# Nanobody design against a cyanobacterial DUF4347 protein

The target is a DUF4347 domain-containing protein from Cyanophyceae, possibly just one domain of it. The binding site is mostly helical, with hydrophobic residues alongside a few acidic ones. Every structure and every effect on binding described here is a computed prediction, not a measurement.

Target sequence: MIALDTQEVASDATTLASYTLVVIDTAVEDYPFLVDGVVQGATVLVLDRDRDGIEQTSQAILDLGCNVTSLHLVAHGSPGCLHLGNTELSLQTIESYSLHLTSWFLPSWFYASQNSVIPTLYLYSCCAVSGEAGAELMHRLHDLTGARVAASTVPLGAVDQVNNWELNAVIATRSTDAFTPQLPFLADTLANYAGVLV

Starting nanobody: QVQLQESGGGLVQPGGSLRLSCAASGRIPNIVAASWFRQAPGKEREFVAVAISLGGKTFYADSVQGRFTVSRDDAKNTVYLQMNSLKPEDTAVYYCAIYGIYRGGEQYPYWGQGTQVTVSS

Computed backbone of the complex, before any changes:
Amino acid sequence: MIALDTQEVASDATTLASYTLVVIDTAVEDYPFLVDGVVQGATVLVLDRDRDGIEQTSQAILDLGCNVTSLHLVAHGSPGCLHLGNTELSLQTIESYSLHLTSWFLPSWFYASQNSVIPTLYLYSCCAVSGEAGAELMHRLHDLTGARVAASTVPLGAVDQVNNWELNAVIATRSTDAFTPQLPFLADTLANYAGVLV
Amino acid sequence: QVQLQESGGGLVQPGGSLRLSCAASGRIPNIVAASWFRQAPGKEREFVAVAISLGGKTFYADSVQGRFTVSRDDAKNTVYLQMNSLKPEDTAVYYCAIYGIYRGGEQYPYWGQGTQVTVSS
């Protein structure tokens, strides 16, 4: 009897996409190109630039049944500050969003006995995570969300005509946990996106 | 710290109803979620229902969907579980739990002491 678990392999790939929310801010260059390149099964939220982006994100998570385990914030930032719709996520604002942030990954309260999926928050702005303030912002996001936080210390996208999508900065509860970032975009989209995320 | 006390348990016949209460006292945090769990003898604690503060959303275990209703009265700092159409398999100790955030950064799940519910003819 072959002990292959083909059901688990297929379920893991499909399950991850179905628990993925990709939030895209409209200040991102050519954001429709990124929208069109999101993998099948993932949910896309394009932020209304005139509304609070954290509130819109929270509402999308609630509408998905609080079942998101992979959340991607595709947006620009400035030092220590992520721009989302008409608001900023920074050390100055993070406490006022504590109810939102702690609610983003509540599925662990609903699972019967085991939640083997570690929730992950992906930040696509290197500026937001830069410097002492940015490093602290990542830690505060980890503390409030309970999620692993992954970001890049350098710009993503078409940097010097080389498409870089490496997420090299990670905050996690256990430093020994293996982690391979799962980007929610088709390979052709990653290769051909002409913008830069800062 | 918040202290949680359940009440309203007891003996009830099959098909009957009970309403459990969970009163929060002491230093009450910003409540992110309020939930009910239960544990039958010899079994592991299992999820029953949750009321999420953001958006007012509620979720239920399949075994109680349509029969149980979770609600909150924030003015009284109390969480309720209305249990209708009770069955012998609903017999358990019911626990209230709150996930909360204090100003000053502390965040913990907090548990009540439990209240016994027995469904028997």

Numbering is sequential along each chain, without an antibody numbering scheme. Initially, the binder's CDR2 lies against target Leu62, Cys66 and their neighbors, while CDR1 and CDR3 reach target Thr102 and Trp109. Each trial introduces binder mutations into the parent sequence, the best design so far, and is compared with it.

## The three CDRs along the target helices

Trial 1, L54E + I101L, is predicted to be strongly deleterious. In the parent, binder Leu54 sits among target Leu62, Leu99, His100 and Ser103, and binder Ile101 touches target Thr102. The variant cannot be placed reliably. Burying a carboxylate among leucines is the likelier cause, since the other mutation is conservative.

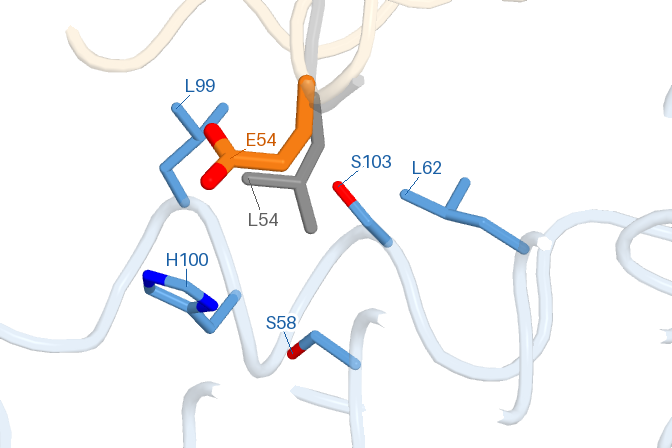
L54E, overlaid on the parent's pose, near target Leu62, Leu99 and His100, with the old side chain gray, the new one orange and target residues blue. Only one of the repeated predictions is pictured each time, with dashes for its possible hydrogen bonds; the discussion ignores those that don't recur across predictions.

Trial 2 makes A33N + Y99V, with an effect predicted to be deleterious. Binder Val99 keeps the tyrosine's contact with target Trp109, but position 33 moves from Trp109 to Phe110. The pose shifts, binder Gln107 loses its hydrogen bond to the target Asp143 backbone, and binder Glu106 approaches that same aspartate, probably repelling it.

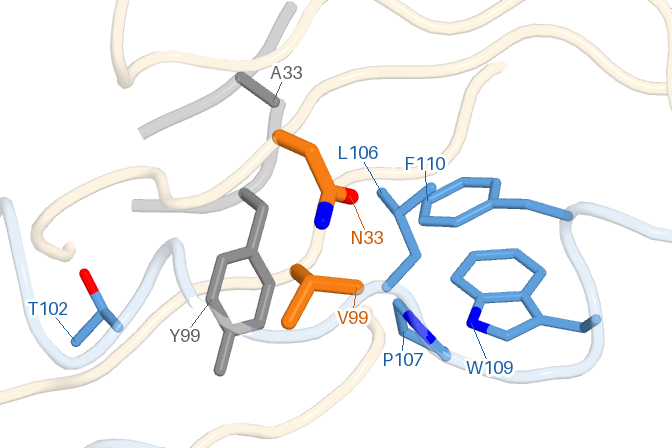
Y99V and A33N near target Leu106, Trp109 and Phe110.

In trial 3, V32K + A33Y + S35D + F59L is predicted to be highly deleterious. No dependable complex emerges. The mutations put charges where binder Val32 met target Leu99, Thr102 and Ser103 and where binder Ser35 met target Trp109, which may be costly on this uncharged surface.

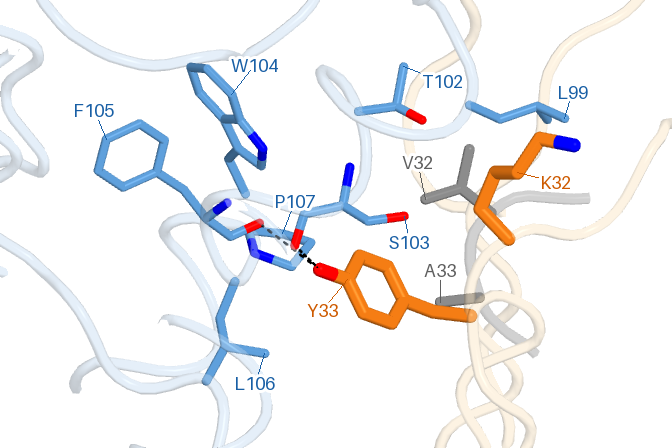
V32K and A33Y near target Leu99, Thr102 and Ser103.

I31H + F59Y, in trial 4, is predicted to be deleterious. Binder position 31 loses a marginal contact with target Leu99, while binder Tyr59 lies on target Gly65 and Cys66 as the phenylalanine did. The pose shifts and the hydrogen bond to target Asp143 disappears, though the local contacts do not show why.

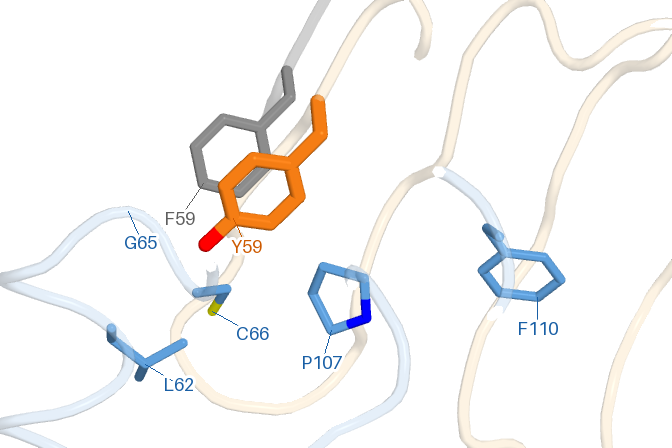
F59Y beside target Gly65 and Cys66.

## CDR2 and the surface around target Leu62

Trial 5 combines S53H + L54M + G55N + F59D and is predicted to be strongly deleterious. The binding mode becomes uncertain. Binder Ser53 and Gly55 only grazed the target, so replacing the well-packed Leu54, or exchanging the Phe59 ring for a charge, may matter more.

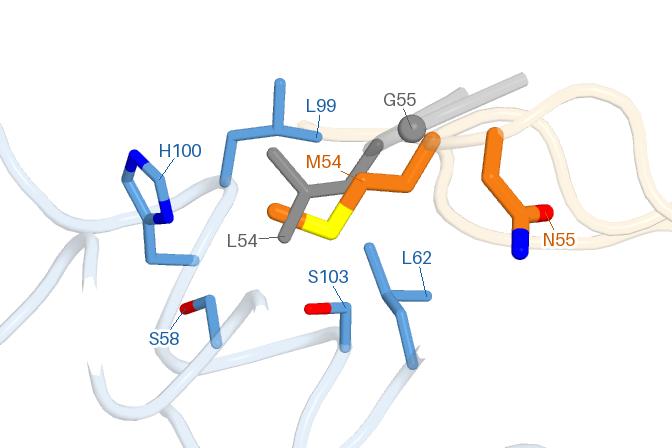
L54M and G55N near target Leu62, Leu99 and His100.

For trial 6, I52D + L54I + G55F + F59I, the predicted effect is severely deleterious. Binder Ile52 had contacted target Cys66, Leu106 and Phe110, a poor environment for aspartate. Without a trustworthy pose, the individual mutations cannot be judged.

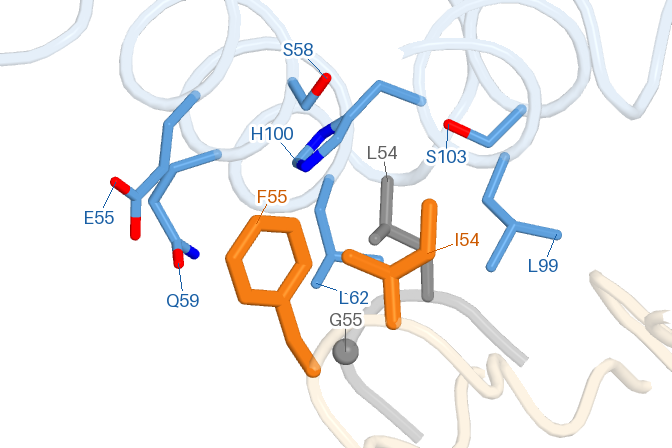
L54I and G55F near target Gln59, Leu62 and His100.

Trial 7, L54M + F59T, is predicted to be strongly deleterious. Binder Met54 keeps target Leu62 and His100 and reaches Ser58, but lets go of Leu99 and Ser103. Binder Thr59 leaves target Gly65 and Cys66 to hydrogen-bond with Tyr111. The new bond apparently does not repay the lost packing.

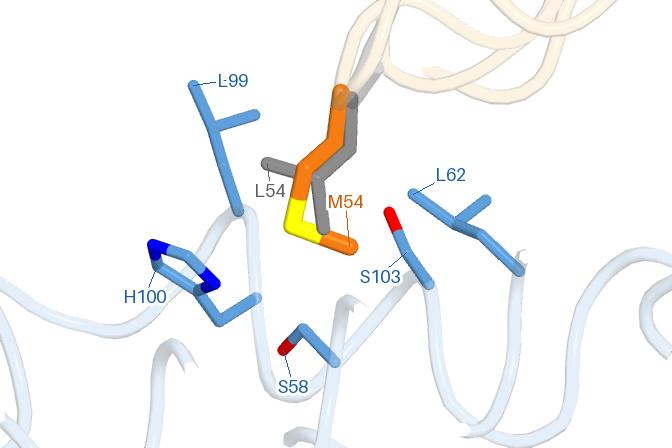
L54M among target Ser58, Leu62, Leu99 and His100.

The mutations of trial 8, V32F + L54T + G55D + Y99Q, are predicted to be highly deleterious. No clear docking arrangement is found. The binder's side chains facing target Leu62 and Trp109 become more polar, and phenylalanine may crowd the space that binder Val32 filled.

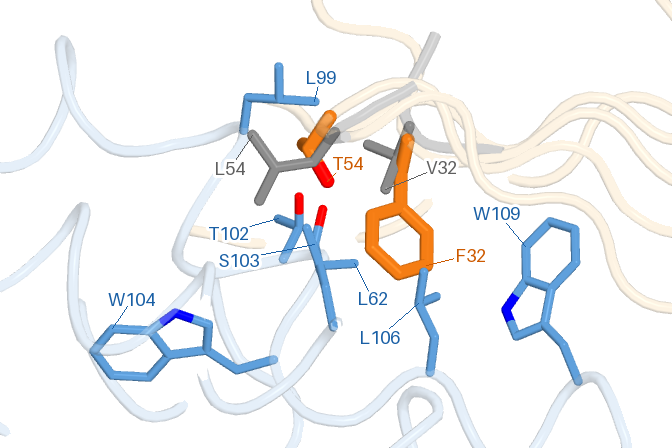
V32F and L54T, overlaid on the parent's pose, near target Leu62, Leu99 and Thr102.

Trial 9 introduces S35L + L54V + G55S + Y99K, predicted to be strongly deleterious. In a shifted pose, the shorter binder Val54 retains only target Leu99 and His100, and binder Ile52 loses target Cys66. Binder Leu35 moves from target Trp109 to Phe110, and binder Lys99 touches both rings and hydrogen-bonds to the target Thr102 backbone. These gains seem not to offset the looser CDR2.

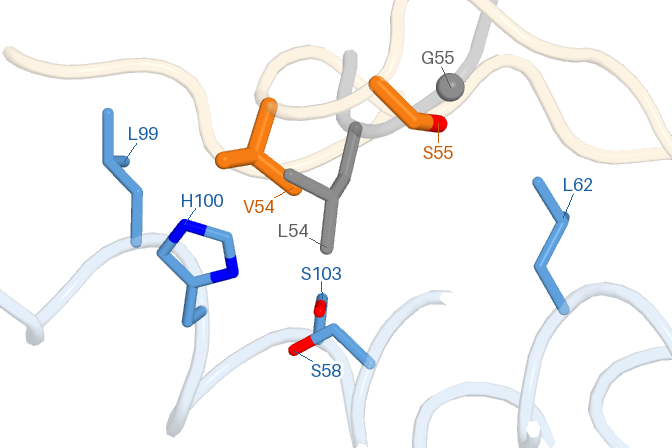
L54V and G55S near target Leu62, Leu99 and His100.

In trial 10, S35A + I52Q + L54I + G55S is predicted to be severely deleterious. The nanobody has no well-defined position. One plausible cause is the polar amide replacing binder Ile52 against target Leu106 and Phe110.

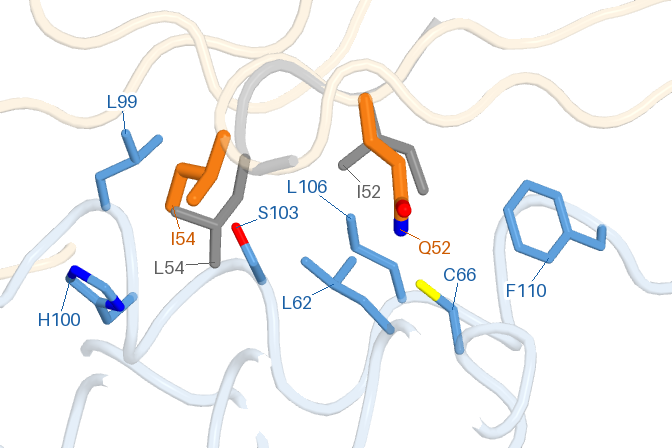
I52Q and L54I, overlaid on the parent's pose, near target Leu62, Leu106 and Phe110.

I52Q + L54E, the pair in trial 11, is predicted to be strongly deleterious. Again the complex cannot be modelled with confidence. Both aliphatic side chains at the center of CDR2 become polar, probably removing much of its hold on the target's leucines.

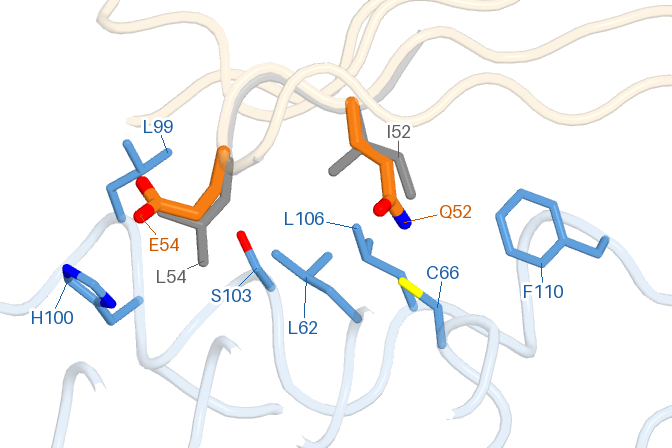
L54E and I52Q, overlaid on the parent's pose, near target Leu62, Leu99 and Leu106.

Trial 12 makes S53M + G55F, which is predicted to be beneficial and becomes the parent sequence. Binder Met53 rests on target Leu99, which serine only brushed. Where binder Gly55 just reached target Leu62, phenylalanine covers Glu55, Ser58, Gln59, Leu62 and His100. The added surface probably outweighs the contacts lost between binder Phe47 and target Phe110, and binder Ile52 and target Cys66. G55F also appeared in trial 6, so its companions are the likelier problem there.

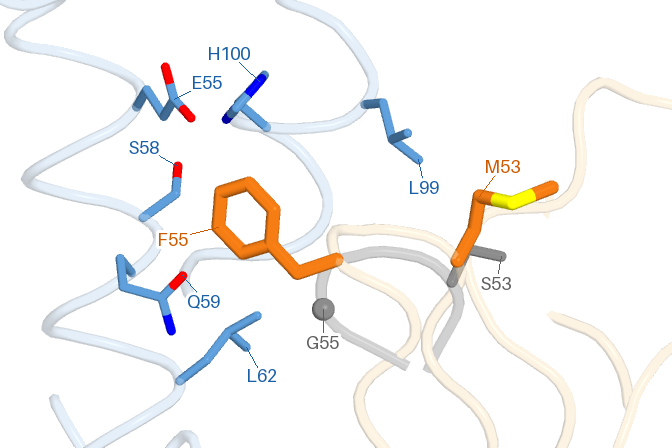
G55F and S53M near target Ser58, Gln59, Leu62 and Leu99.

## The flanking aromatic and acidic residues

Trial 13, S35I + L54I + F59L + P109V, is predicted to be neutral, and the parent is kept. Binder Ile54 preserves the leucine's contacts and adds target Ser103, binder Leu59 sits on target Gly65 and Cys66, and binder Val109 stays on target Trp109. Binder Ile35 still touches target Phe110 but loses the parent serine's hydrogen bond to its backbone, and some packing against target Leu99 and Leu106 goes too. These hydrophobic substitutions appear tolerated as a set.

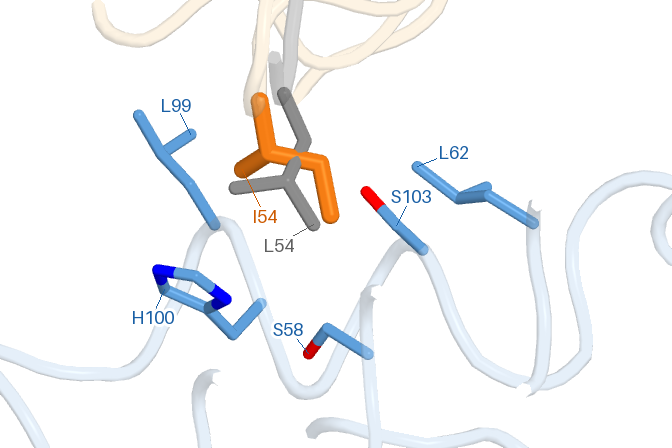
L54I among target Leu62, Leu99, His100 and Ser103.

In trial 14, N30S + I31V + K57R + Q107K is predicted to be beneficial, and all four are carried forward. Binder positions 30 and 31 remain peripheral. Binder Arg57 keeps the lysine's contact with target Leu62, adding a hydrogen bond to its backbone and a salt bridge with Asp63. Binder Lys107 hydrogen-bonds to the backbone of target Asp143 and Leu144, as glutamine did. The arginine offers the most visible explanation, but was not tested alone.

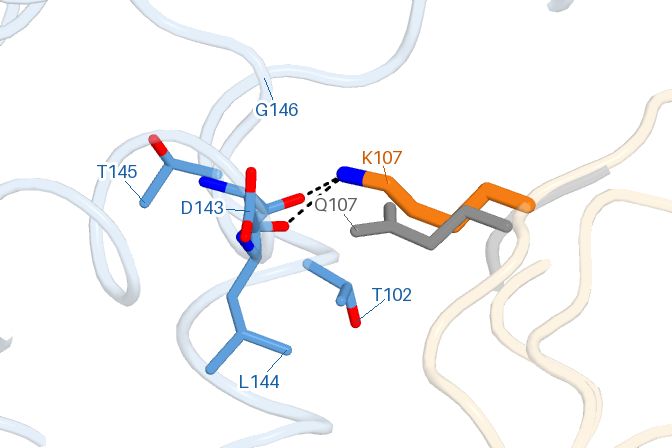
Q107K beside target Asp143 and Leu144.

Trial 15 brings L54N + F55Y + I98H + P109D, with an effect predicted to be strongly deleterious. The pose shifts, and binder Asn54 loses target Leu62 and only skims its other neighbors. Binder Tyr55 keeps target Leu62 but trades the rest of its patch for Cys66 and Ser103. Binder His98 and Asp109 make no stable contact, where their predecessors grazed target Phe110 and lay on Trp109, respectively. Added polarity at hydrophobic contacts is the likely cost.

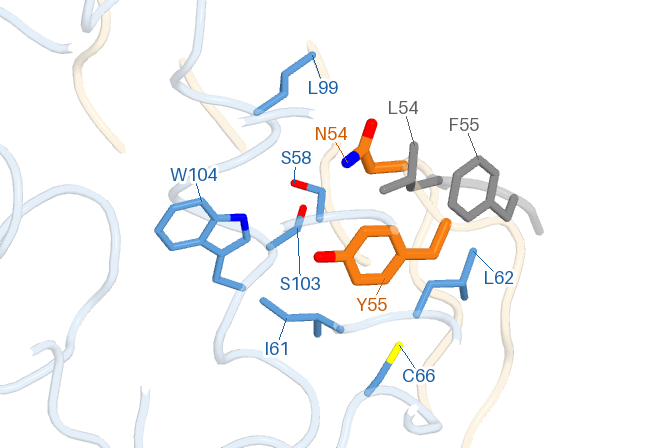
F55Y and L54N, with the parent overlaid on the variant's pose, near target Leu62, Cys66 and Ser103.

M53T + Y99L, in trial 16, is predicted to be beneficial and is retained. Binder Thr53 keeps the contact with target Leu99. Binder Leu99 stays on target Trp109 and Phe110, giving up the tyrosine's contacts with Leu106 and Pro107. The smaller residue may let its neighbors settle, since binder Phe37, Lys107 and Pro109 gain contacts with target Tyr111, Trp109 and Phe110, respectively. Meanwhile, binder Ser35 loses its hydrogen bond, and binder Phe47 and Val50 leave target Tyr111.

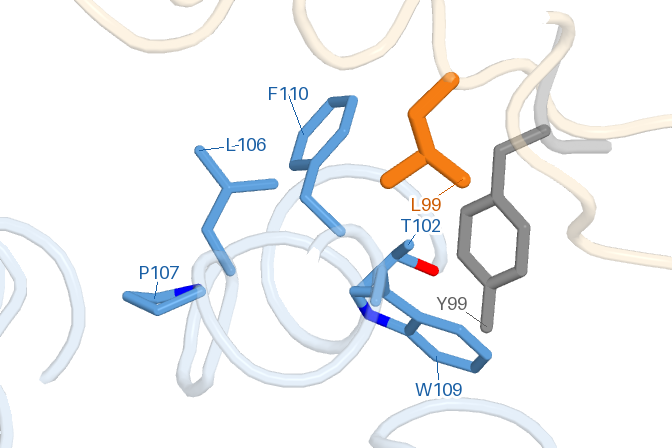
Y99L near target Leu106, Trp109 and Phe110.

## The whole interface

The best design comes from trial 16 and carries N30S + I31V + S53T + G55F + K57R + Y99L + Q107K. It is predicted to be far better than the start, with a confidently modelled interface.

Final sequence: QVQLQESGGGLVQPGGSLRLSCAASGRIPSVVAASWFRQAPGKEREFVAVAITLFGRTFYADSVQGRFTVSRDDAKNTVYLQMNSLKPEDTAVYYCAILGIYRGGEKYPYWGQGTQVTVSS

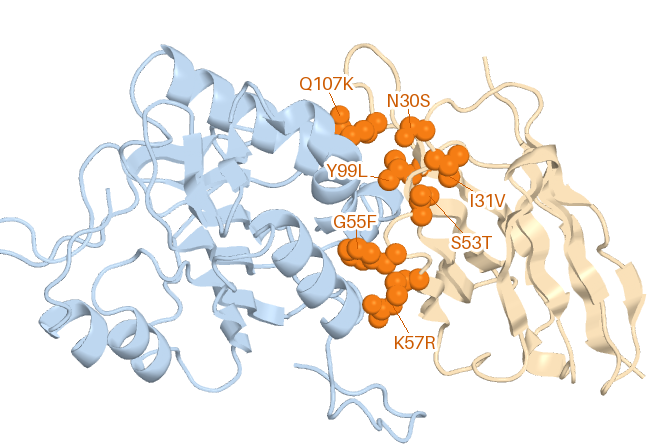
The final complex, with the target pale blue, the binder pale orange and side chains that differ from the start as orange spheres.

The predictions favor a hydrophobic CDR2, although no mutation was tested singly. On the binder, that means isoleucine at 52 against target Leu106, leucine or isoleucine at 54 between target Leu62 and Leu99, phenylalanine at 55 along the Glu55 to Leu62 stretch, and phenylalanine or leucine at 59 over Gly65 and Cys66. Binder Val32, Ala33 and Leu99 extend the nonpolar contact across to target Trp109 and Phe110.

At the edges, the models favor basic binder residues, with Arg57 pairing with target Asp63 and Lys107 reaching the Asp143 backbone. They suggest avoiding polar or acidic side chains at binder positions 52, 54 and 59, charge in CDR1 against the hydrophobic surface, and poses that bring an acid close to target Asp143.